Scientist: How does a nanobody hold a surface where greasy side chains lie among charged ones, and where backbone groups need hydrogen bonds to replace the water they lose? That is the problem at this site on dihydroorotate dehydrogenase from Alphaproteobacteria.

The target is: MAYIYKIVPRNEWVEAEKLGLYNGSDIDAQDGFIHFSQEEQVADTANKHFRNQKDLLLICVDTHALDQNVLKYEISRGGALFPHLYGVLPLKSIVKIQEFLSDENGYFSFKERDD

The starting nanobody is: EVQLVESGGGVVQPGGSLRLSCAASGFTDSEYVMSWVRQAPGKGPEWVSSILPLNGTTMYADSVKGRFTISRDNSKNTLYLQMNSLRPEDTALYYCAKDRAFGGRFRRSSQGTLVTVSS

Modelled complex:
């Protein structure tokens, strides 16, 4: 649980880099916190909410670089705990950014590499 | 295995310049935030600068803004730190990191490169 992940359209991420922080998606704003995924939750989230979408980035965040008072793990779909950030995501918390591509059928998979 | 090899350190007068290099191997290249970290004798590690992948957005500690410039050569998997207007308080062992330094892991060890700023 050292790393959490956010799927972000490239255009939203470009704006976040200009601002120096990421405020979350429109859905995040409506819900009042930024939705994140743990490693094992990334593919299901992508296939449920981002299927067939192009030009996505997967943002890897070091949870130790976040204010622990605003990072909550809360029960959501399937009875699993999902990371929720009640605040903005500072760019200094980011470890890795990668293009997040689907297969020829529009489905996503993800497993973190050992590096 | 991830390997990071720093070079370019040395002894320099106050006001002088040095350029540090960090040759990286053993990982997928341009997906990672790369950082410079320094550690003065008897002190804990201090984050200096980071460069984000893709767009190359840079960030600096307040103590080095305007004097240091981080850059990366994607074709050579090499990270640089141009240090200008050096001061005695910049004296430290400098090393690069694949992960960010903000409370992050420094489990992978590298030798670093020593910078001494002295008259």
């Amino acid at each position: 649980m050292a790393y959490i992940y956010k799927i972000v359209p490239r255009n939203e991420w470009v704006e976040a880099e200009k601002l120096g922080l990421y405020n979350g998606s429109d859905i995040d704003a409506q819900d009042g916190f930024i939705h994140f995924s743990q490693e094992e939750q990334v593919a299901d989230t992508a296939n449920k909410h981002f299927r067939n979408q192009k030009d996505l980035l997967l943002i890897c965040v070091d949870t130790h670089a976040l204010d622990q008072n605003v990072l909550k793990y809360e029960i959501s779909r399937g009875g699993a705990l999902f990371p929720h950030l009640y605040g903005v995501l500072p760019l200094k918390s980011i470890v890795k950014i990668q293009e997040f591509l689907s297969d020829e059928n529009g489905y996503f998979s993800f497993k973190e590499r050992d590096d | 295995e991830v390997q990071l090899v720093e070079s370019g350190g040395g002894v320099v007068q106050p006001g002088g310049s040095l350029r540090l290099s960090c040759a990286a191997s053993g990982f997928t290249d341009s997906e990672y935030v790369m950082s410079w970290v320094r550690q003065a004798p008897g002190k804990g590690p201090e984050w200096v600068s980071s460069i984000l992948p893709l767009n190359g957005t840079t960030m600096y500690a307040d103590s080095v803004k305007g004097r240091f410039t981080i850059s990366r050569d994607n074709s050579k998997n090499t990270l640089y730190l141009q240090m200008n207007s050096l001061r005695p308080e910049d004296t430290a062992l400098y090393y690069c990191a694949k992960d960010r330094a903000f409370g992050g892991r420094f489990r992978r060890s590298s030798q670093g490169t020593l910078v001494t700023v002295s008259s």

Colleague: Every structure and binding outcome here is a computed prediction, with nothing measured in an experiment. Numbering runs sequentially along each chain, without an antibody scheme. Each variant is compared with the template, the best design so far.

Scientist: Binder T57 hydrogen-bonds to target E17, on a helix. What is the verdict on T57->N: tighter, looser or the same?

Colleague: Far looser, in the prediction. No reliable pose emerges, so there are no new contacts to read. Asparagine can also donate a hydrogen bond, which suggests that threonine's branched shape or the placement of its hydroxyl matters.

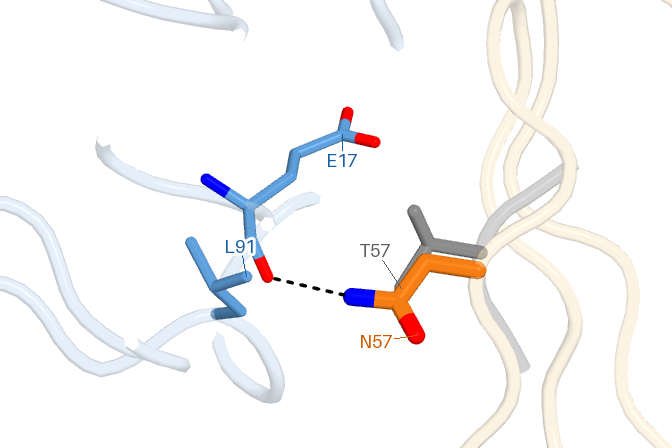
T57->N near target E17 and L91, with the old side chain gray, the new one orange and target residues blue. Dashes in these pictures mark polar contacts in a single prediction; the text counts only contacts that most of the models share.

Scientist: Consider P53->G, where the binder's proline rests against target I97, on a strand. Does it raise, lower or preserve binding?

Colleague: It lowers predicted binding sharply, and the binder cannot be placed with confidence. Glycine removes the nonpolar ring and frees the backbone, probably costing both a contact and the loop's shape.

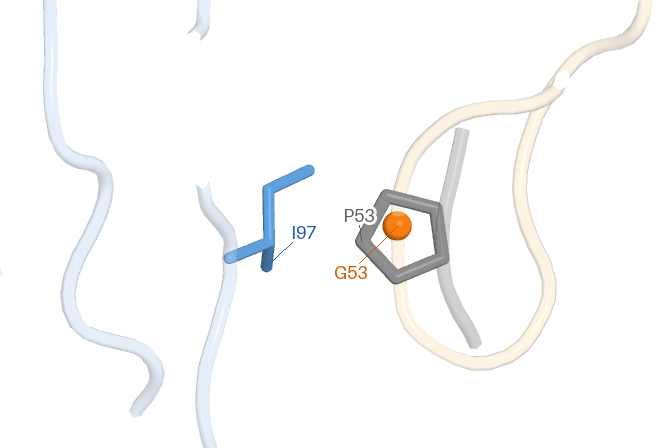
P53->G beside target I97.

Scientist: Binder Y32 lies against target K96 and hydrogen-bonds to D115. Is Y32->T favourable or unfavourable?

Colleague: Strongly unfavourable, as modelled, with no trustworthy pose. Threonine keeps a hydroxyl but is presumably too short to cover the lysine's carbon chain or reach the aspartate.

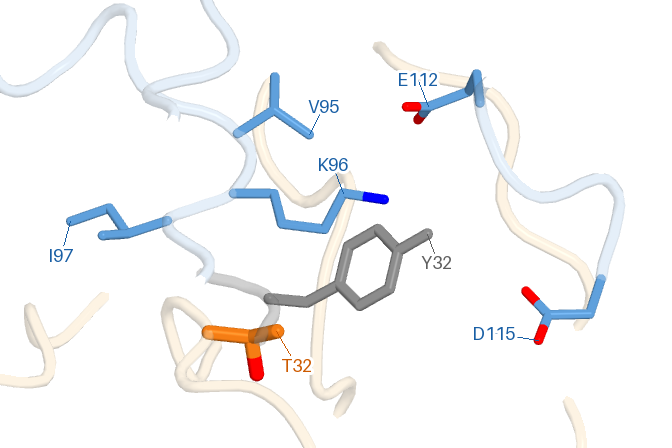
Y32->T with target V95, K96, I97, E112 and D115.

Scientist: Binder R100 touches target K92 and S93 and hydrogen-bonds to the K92 backbone. True or false: R100->P weakens binding.

Colleague: True, it is predicted to be weaker. Proline meets target I94 and V95 instead, and binder E31 loses contact with target Q98. Proline cannot donate a hydrogen bond, and its ring may force an awkward bend on this loop.

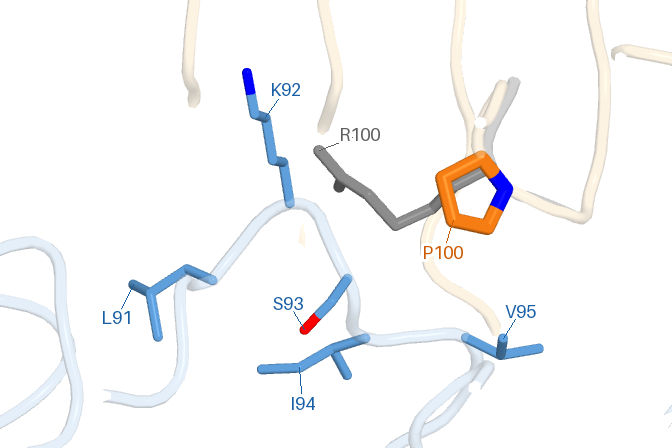
R100->P with the target stretch from L91 to V95.

Scientist: Explain what T57->D does, replacing the binder threonine that bonds to target E17.

Colleague: It severely impairs computed binding, leaving no dependable pose. Aspartate could repel E17, but neutral asparagine fails too, so losing threonine's particular fit is the likelier shared cause.

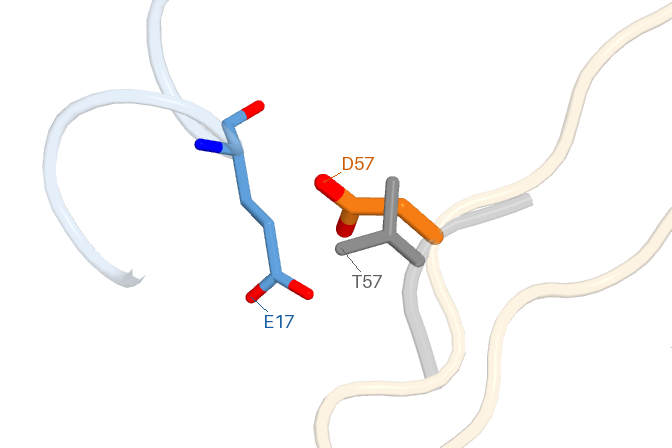
T57->D beside target E17.

Scientist: Binder N55 also hydrogen-bonds to target E17. Is N55->L tighter, looser or the same?

Colleague: Tighter, by prediction, and this variant becomes the template. Leucine nestles against target V14 and E17. Covering the valine and the glutamate's carbon stem probably pays better than a hydrogen bond for which water competes.

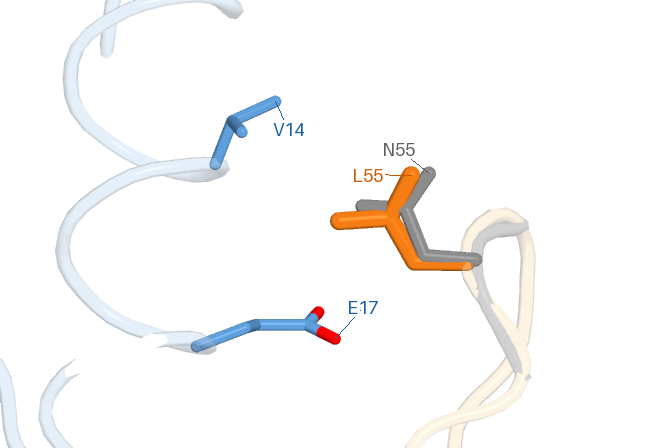
N55->L with target V14 and E17.

Scientist: Binder D99 only grazes target Y3 and V95. Does D99->Q raise, lower or preserve binding?

Colleague: It preserves modelled binding, and the template stays. Glutamine grazes the same residues, while binder Y32 gains contact with target V95. The charge seems to matter little at such a marginal contact.

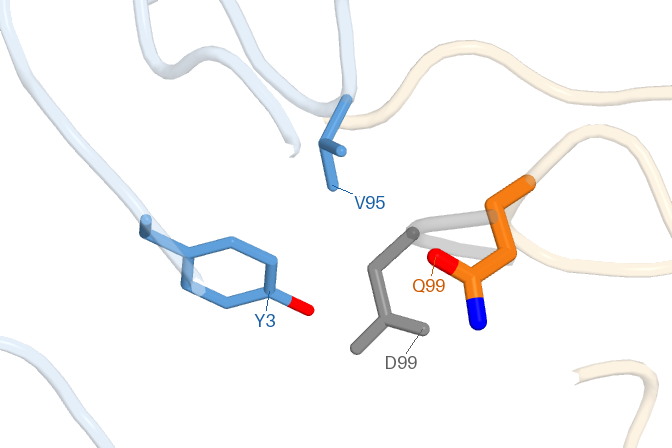
D99->Q with target Y3 and V95.

Scientist: State whether P53->E, replacing the binder ring that sits on target I97, is favourable or unfavourable.

Colleague: Very unfavourable, the prediction says. Glutamate finds no lasting partner and the binder moves. Its S30 gains a backbone bond with target E99, and its Y32 leaves target K96 for R10 and L57. Binder E31 loses both target K96 and its backbone bond with I97. Proline may be holding the neighbouring contacts in register.

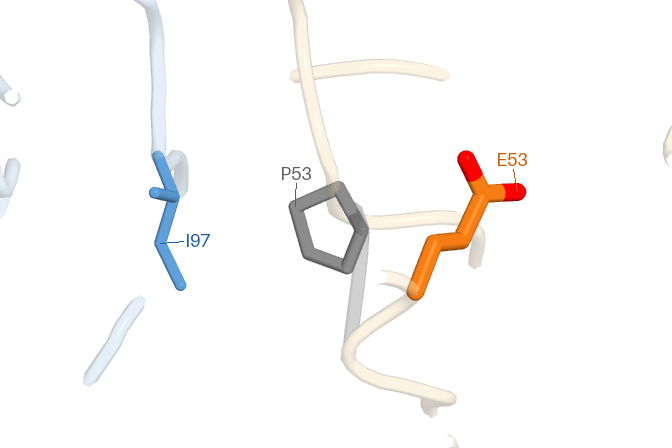
P53->E beside target I97.

Scientist: True or false: P53->S, a smaller replacement at that same contact with target I97, weakens binding.

Colleague: True, predicted binding is much weaker. Serine hydrogen-bonds to the I97 backbone, but binder E31 loses its own bond there, along with its contacts on target K96 and Q98. With glycine and glutamate also failing, the rigid, nonpolar ring looks important.

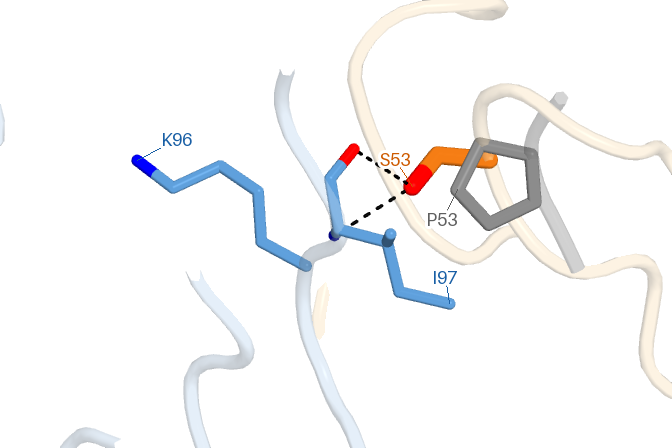
P53->S with target K96 and I97.

Scientist: In the template, binder L52 touches target E17 and I97. What does L52->I do?

Colleague: It impairs binding in the model. Isoleucine contacts target L91 instead of those two. The side chains are equal in size and similarly greasy, so the position of the branch probably decides the fit.

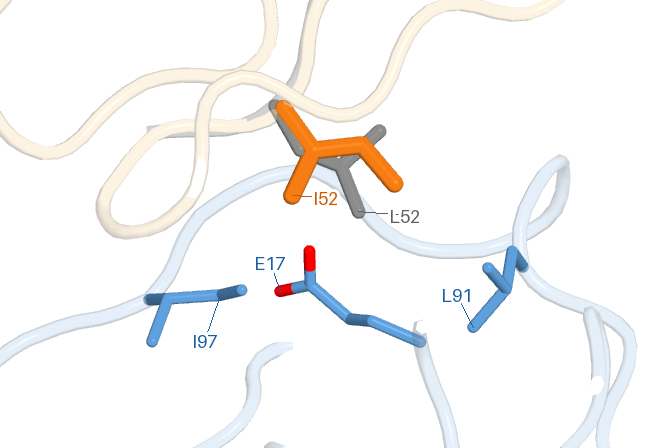
L52->I among target E17, L91 and I97.

Scientist: Binder K98 just brushes target D115. Your verdict on K98->D?

Colleague: About the same predicted binding, so K98 stays. The pose shifts, and aspartate has no persistent target contact. That a charge reversal is tolerated suggests the lysine gains little from D115.

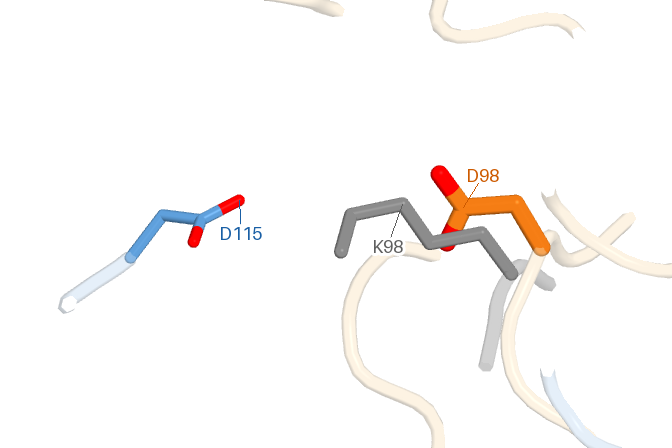
K98->D near target D115.

Scientist: Consider V33->M. Binder V33 fits against target I94 and V95 and pairs with V95 backbone to backbone. Does binding rise, fall or hold?

Colleague: It is expected to fall. Methionine keeps the backbone bond and touches target K92 and I94. Binder L52 and P53 gain contacts, but binder M59 loses target L91 and K92, and binder E31 loses target Q98. The longer side chain seems to disturb its neighbours' fit.

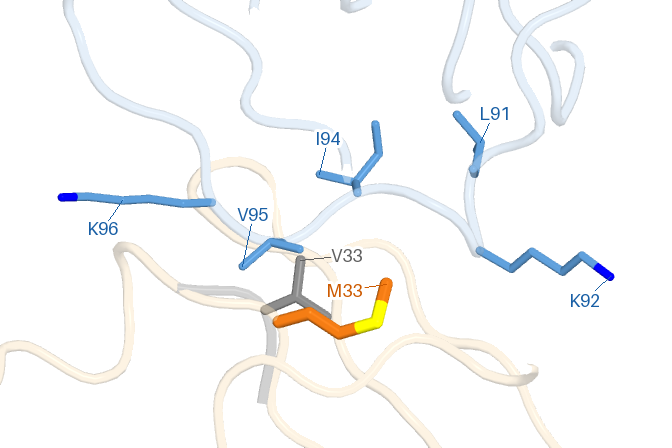
V33->M with target L91, K92, I94, V95 and K96.

Scientist: Binder L54 leans on target L57 and I97. Is L54->E favourable or unfavourable?

Colleague: Unfavourable, as computed. Glutamate forms a salt bridge with target R10 but also comes close to the target's negative E99. The bridge apparently cannot repay that repulsion and the lost hydrophobic contact.

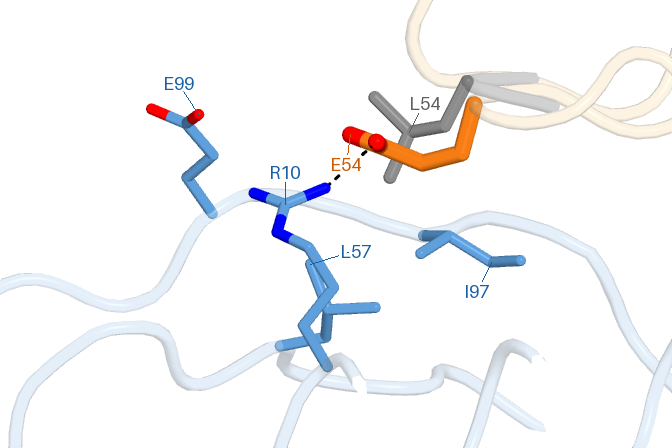
L54->E among target R10, L57, I97 and E99.

Scientist: Binder A101 touches target D62. True or false: A101->F makes a weaker binder.

Colleague: False; predicted binding hardly shifts, and the substitution is not kept. Phenylalanine makes no consistent target contact, so its extra surface probably goes unused.

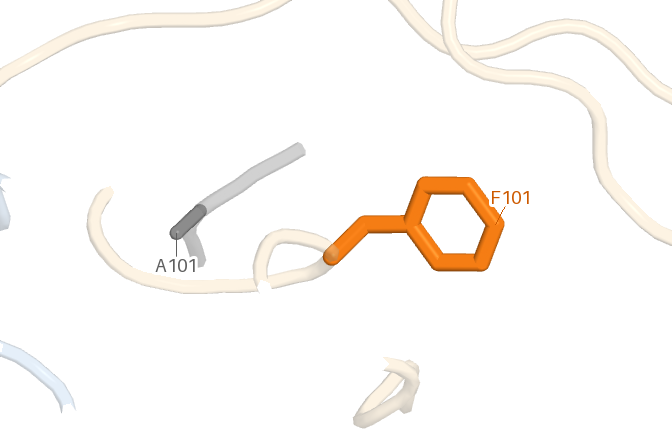
A101->F, with the old binder laid onto the new pose and no target residue close enough to draw.

Scientist: Binder G103 makes only glancing contact with target H64. Explain what G103->E does.

Colleague: It leaves modelled binding essentially unchanged, so the template keeps glycine. Glutamate settles on no target residue, though binder Y32 picks up target V95. The added charge may simply stay in water.

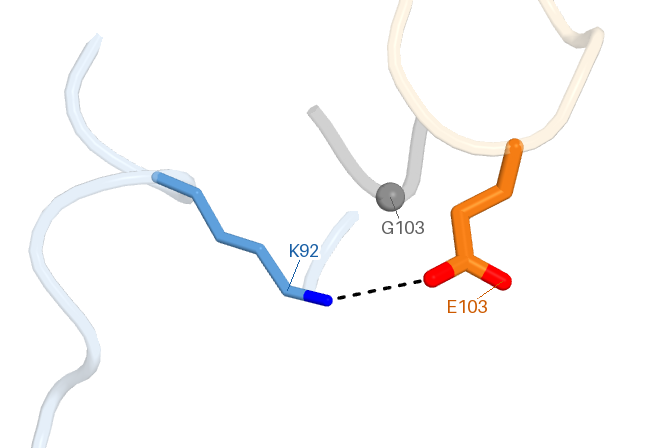
G103->E near target K92, with the old binder laid onto the new pose.

Scientist: In the present template, binder R100 has no stable hold on the target. Is R100->V tighter, looser or the same?

Colleague: The same, by prediction, and it is not carried forward. Valine skims target V95, and binder R105 gains a backbone hydrogen bond to target D62. Arginine looks dispensable here, which hints that proline's earlier penalty comes from its backbone constraint, although the templates differ.

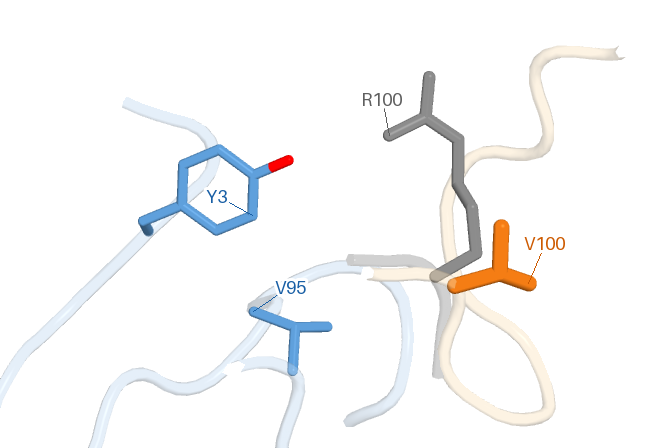
R100->V with target Y3 and V95.

Scientist: Binder F102 lies against target K92, and their backbones share a hydrogen bond. Does F102->A raise, lower or preserve binding?

Colleague: It raises predicted binding and joins N55->L in the template. Alanine gives up those contacts and merely brushes target H64, so the contacts don't explain the gain. Perhaps the loop sits more comfortably without the bulky ring.

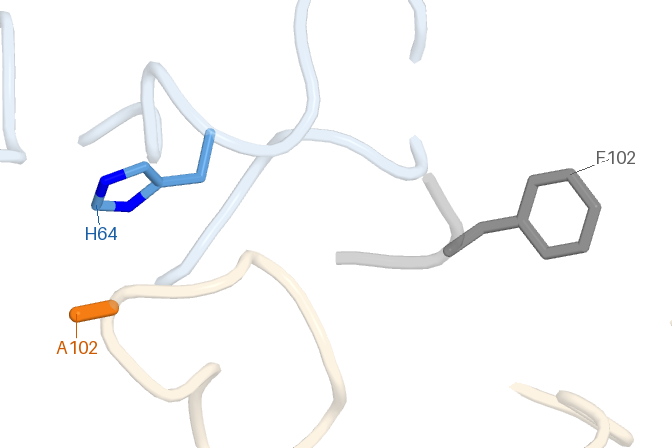
F102->A near target H64, with the old binder laid onto the new pose.

Scientist: With that change, binder R100 rests on target D62 and A65. State whether R100->N is favourable or unfavourable.

Colleague: Favourable in the prediction, so it enters the template. Asparagine touches target K92 and hydrogen-bonds to the backbone of L91, K92 and I94. Binder L52 gains target L91, binder A102 meets target K92, and binder R105 forms a salt bridge with target D62, while binder L54 loses target L57. The short amide probably matches those backbone groups and draws the loop in.

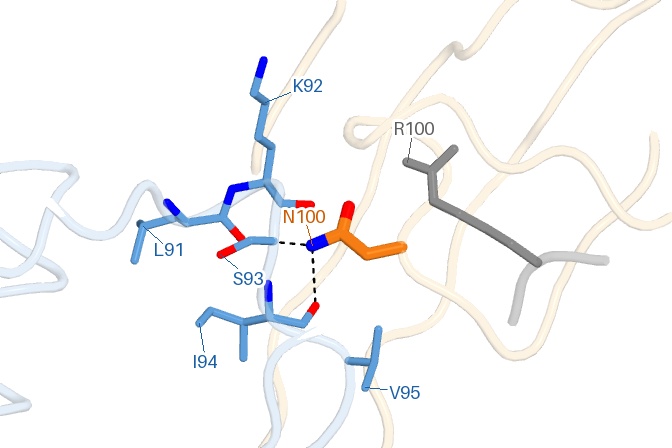
R100->N with target L91 through V95, the old binder laid onto the new pose.

Scientist: Which design is best overall?

Colleague: The one carrying N55->L/R100->N/F102->A. It is predicted to bind far better than the start, with a confidently modelled interface.

Its sequence is: EVQLVESGGGVVQPGGSLRLSCAASGFTDSEYVMSWVRQAPGKGPEWVSSILPLLGTTMYADSVKGRFTISRDNSKNTLYLQMNSLRPEDTALYYCAKDNAAGGRFRRSSQGTLVTVSS

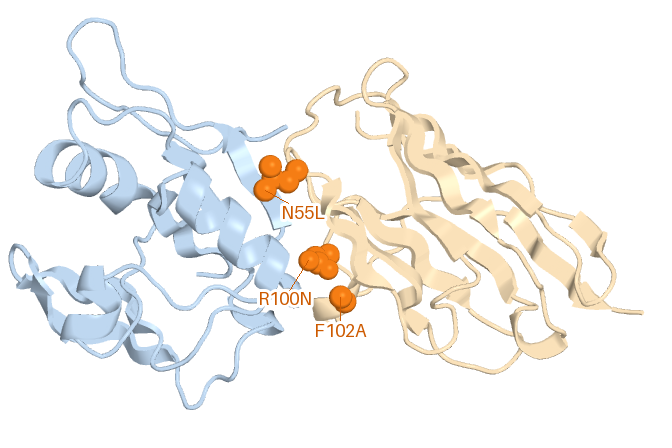
The whole final complex, with the target pale blue, the binder pale orange and side chains that differ from the start as orange spheres.

Scientist: What does this target want from a binder?

Colleague: The predictions favour backbone pairing with the target's strand, binder E31 to I97 and binder V33 to V95, surrounded by closely fitted side chains. On the binder, that means tyrosine at 32 over target K96, compact valine at 33, and proline at 53 and leucine at 54 against target I97. Facing the target helix that bears V14 and E17, they favour leucines at 52 and 55 and threonine at 57.

Around target K92, they favour asparagine at binder position 100 to bond with the backbone, a benefit seen with the small alanine already at 102. Binder M59 covers target L91 and K92, and salt bridges join binder D29 and E31 to target R113 and binder R105 to target D62, though no substitution tests those residues.

The changes at binder positions 98, 99, 101 and 103 make little predicted difference. The predictions argue most strongly against replacing binder Y32, P53 or T57, and also against methionine at 33, isoleucine at 52, glutamate at 54 and proline at 100. They favour a new polar bond when the strand pairing and most of the nonpolar packing around it survive.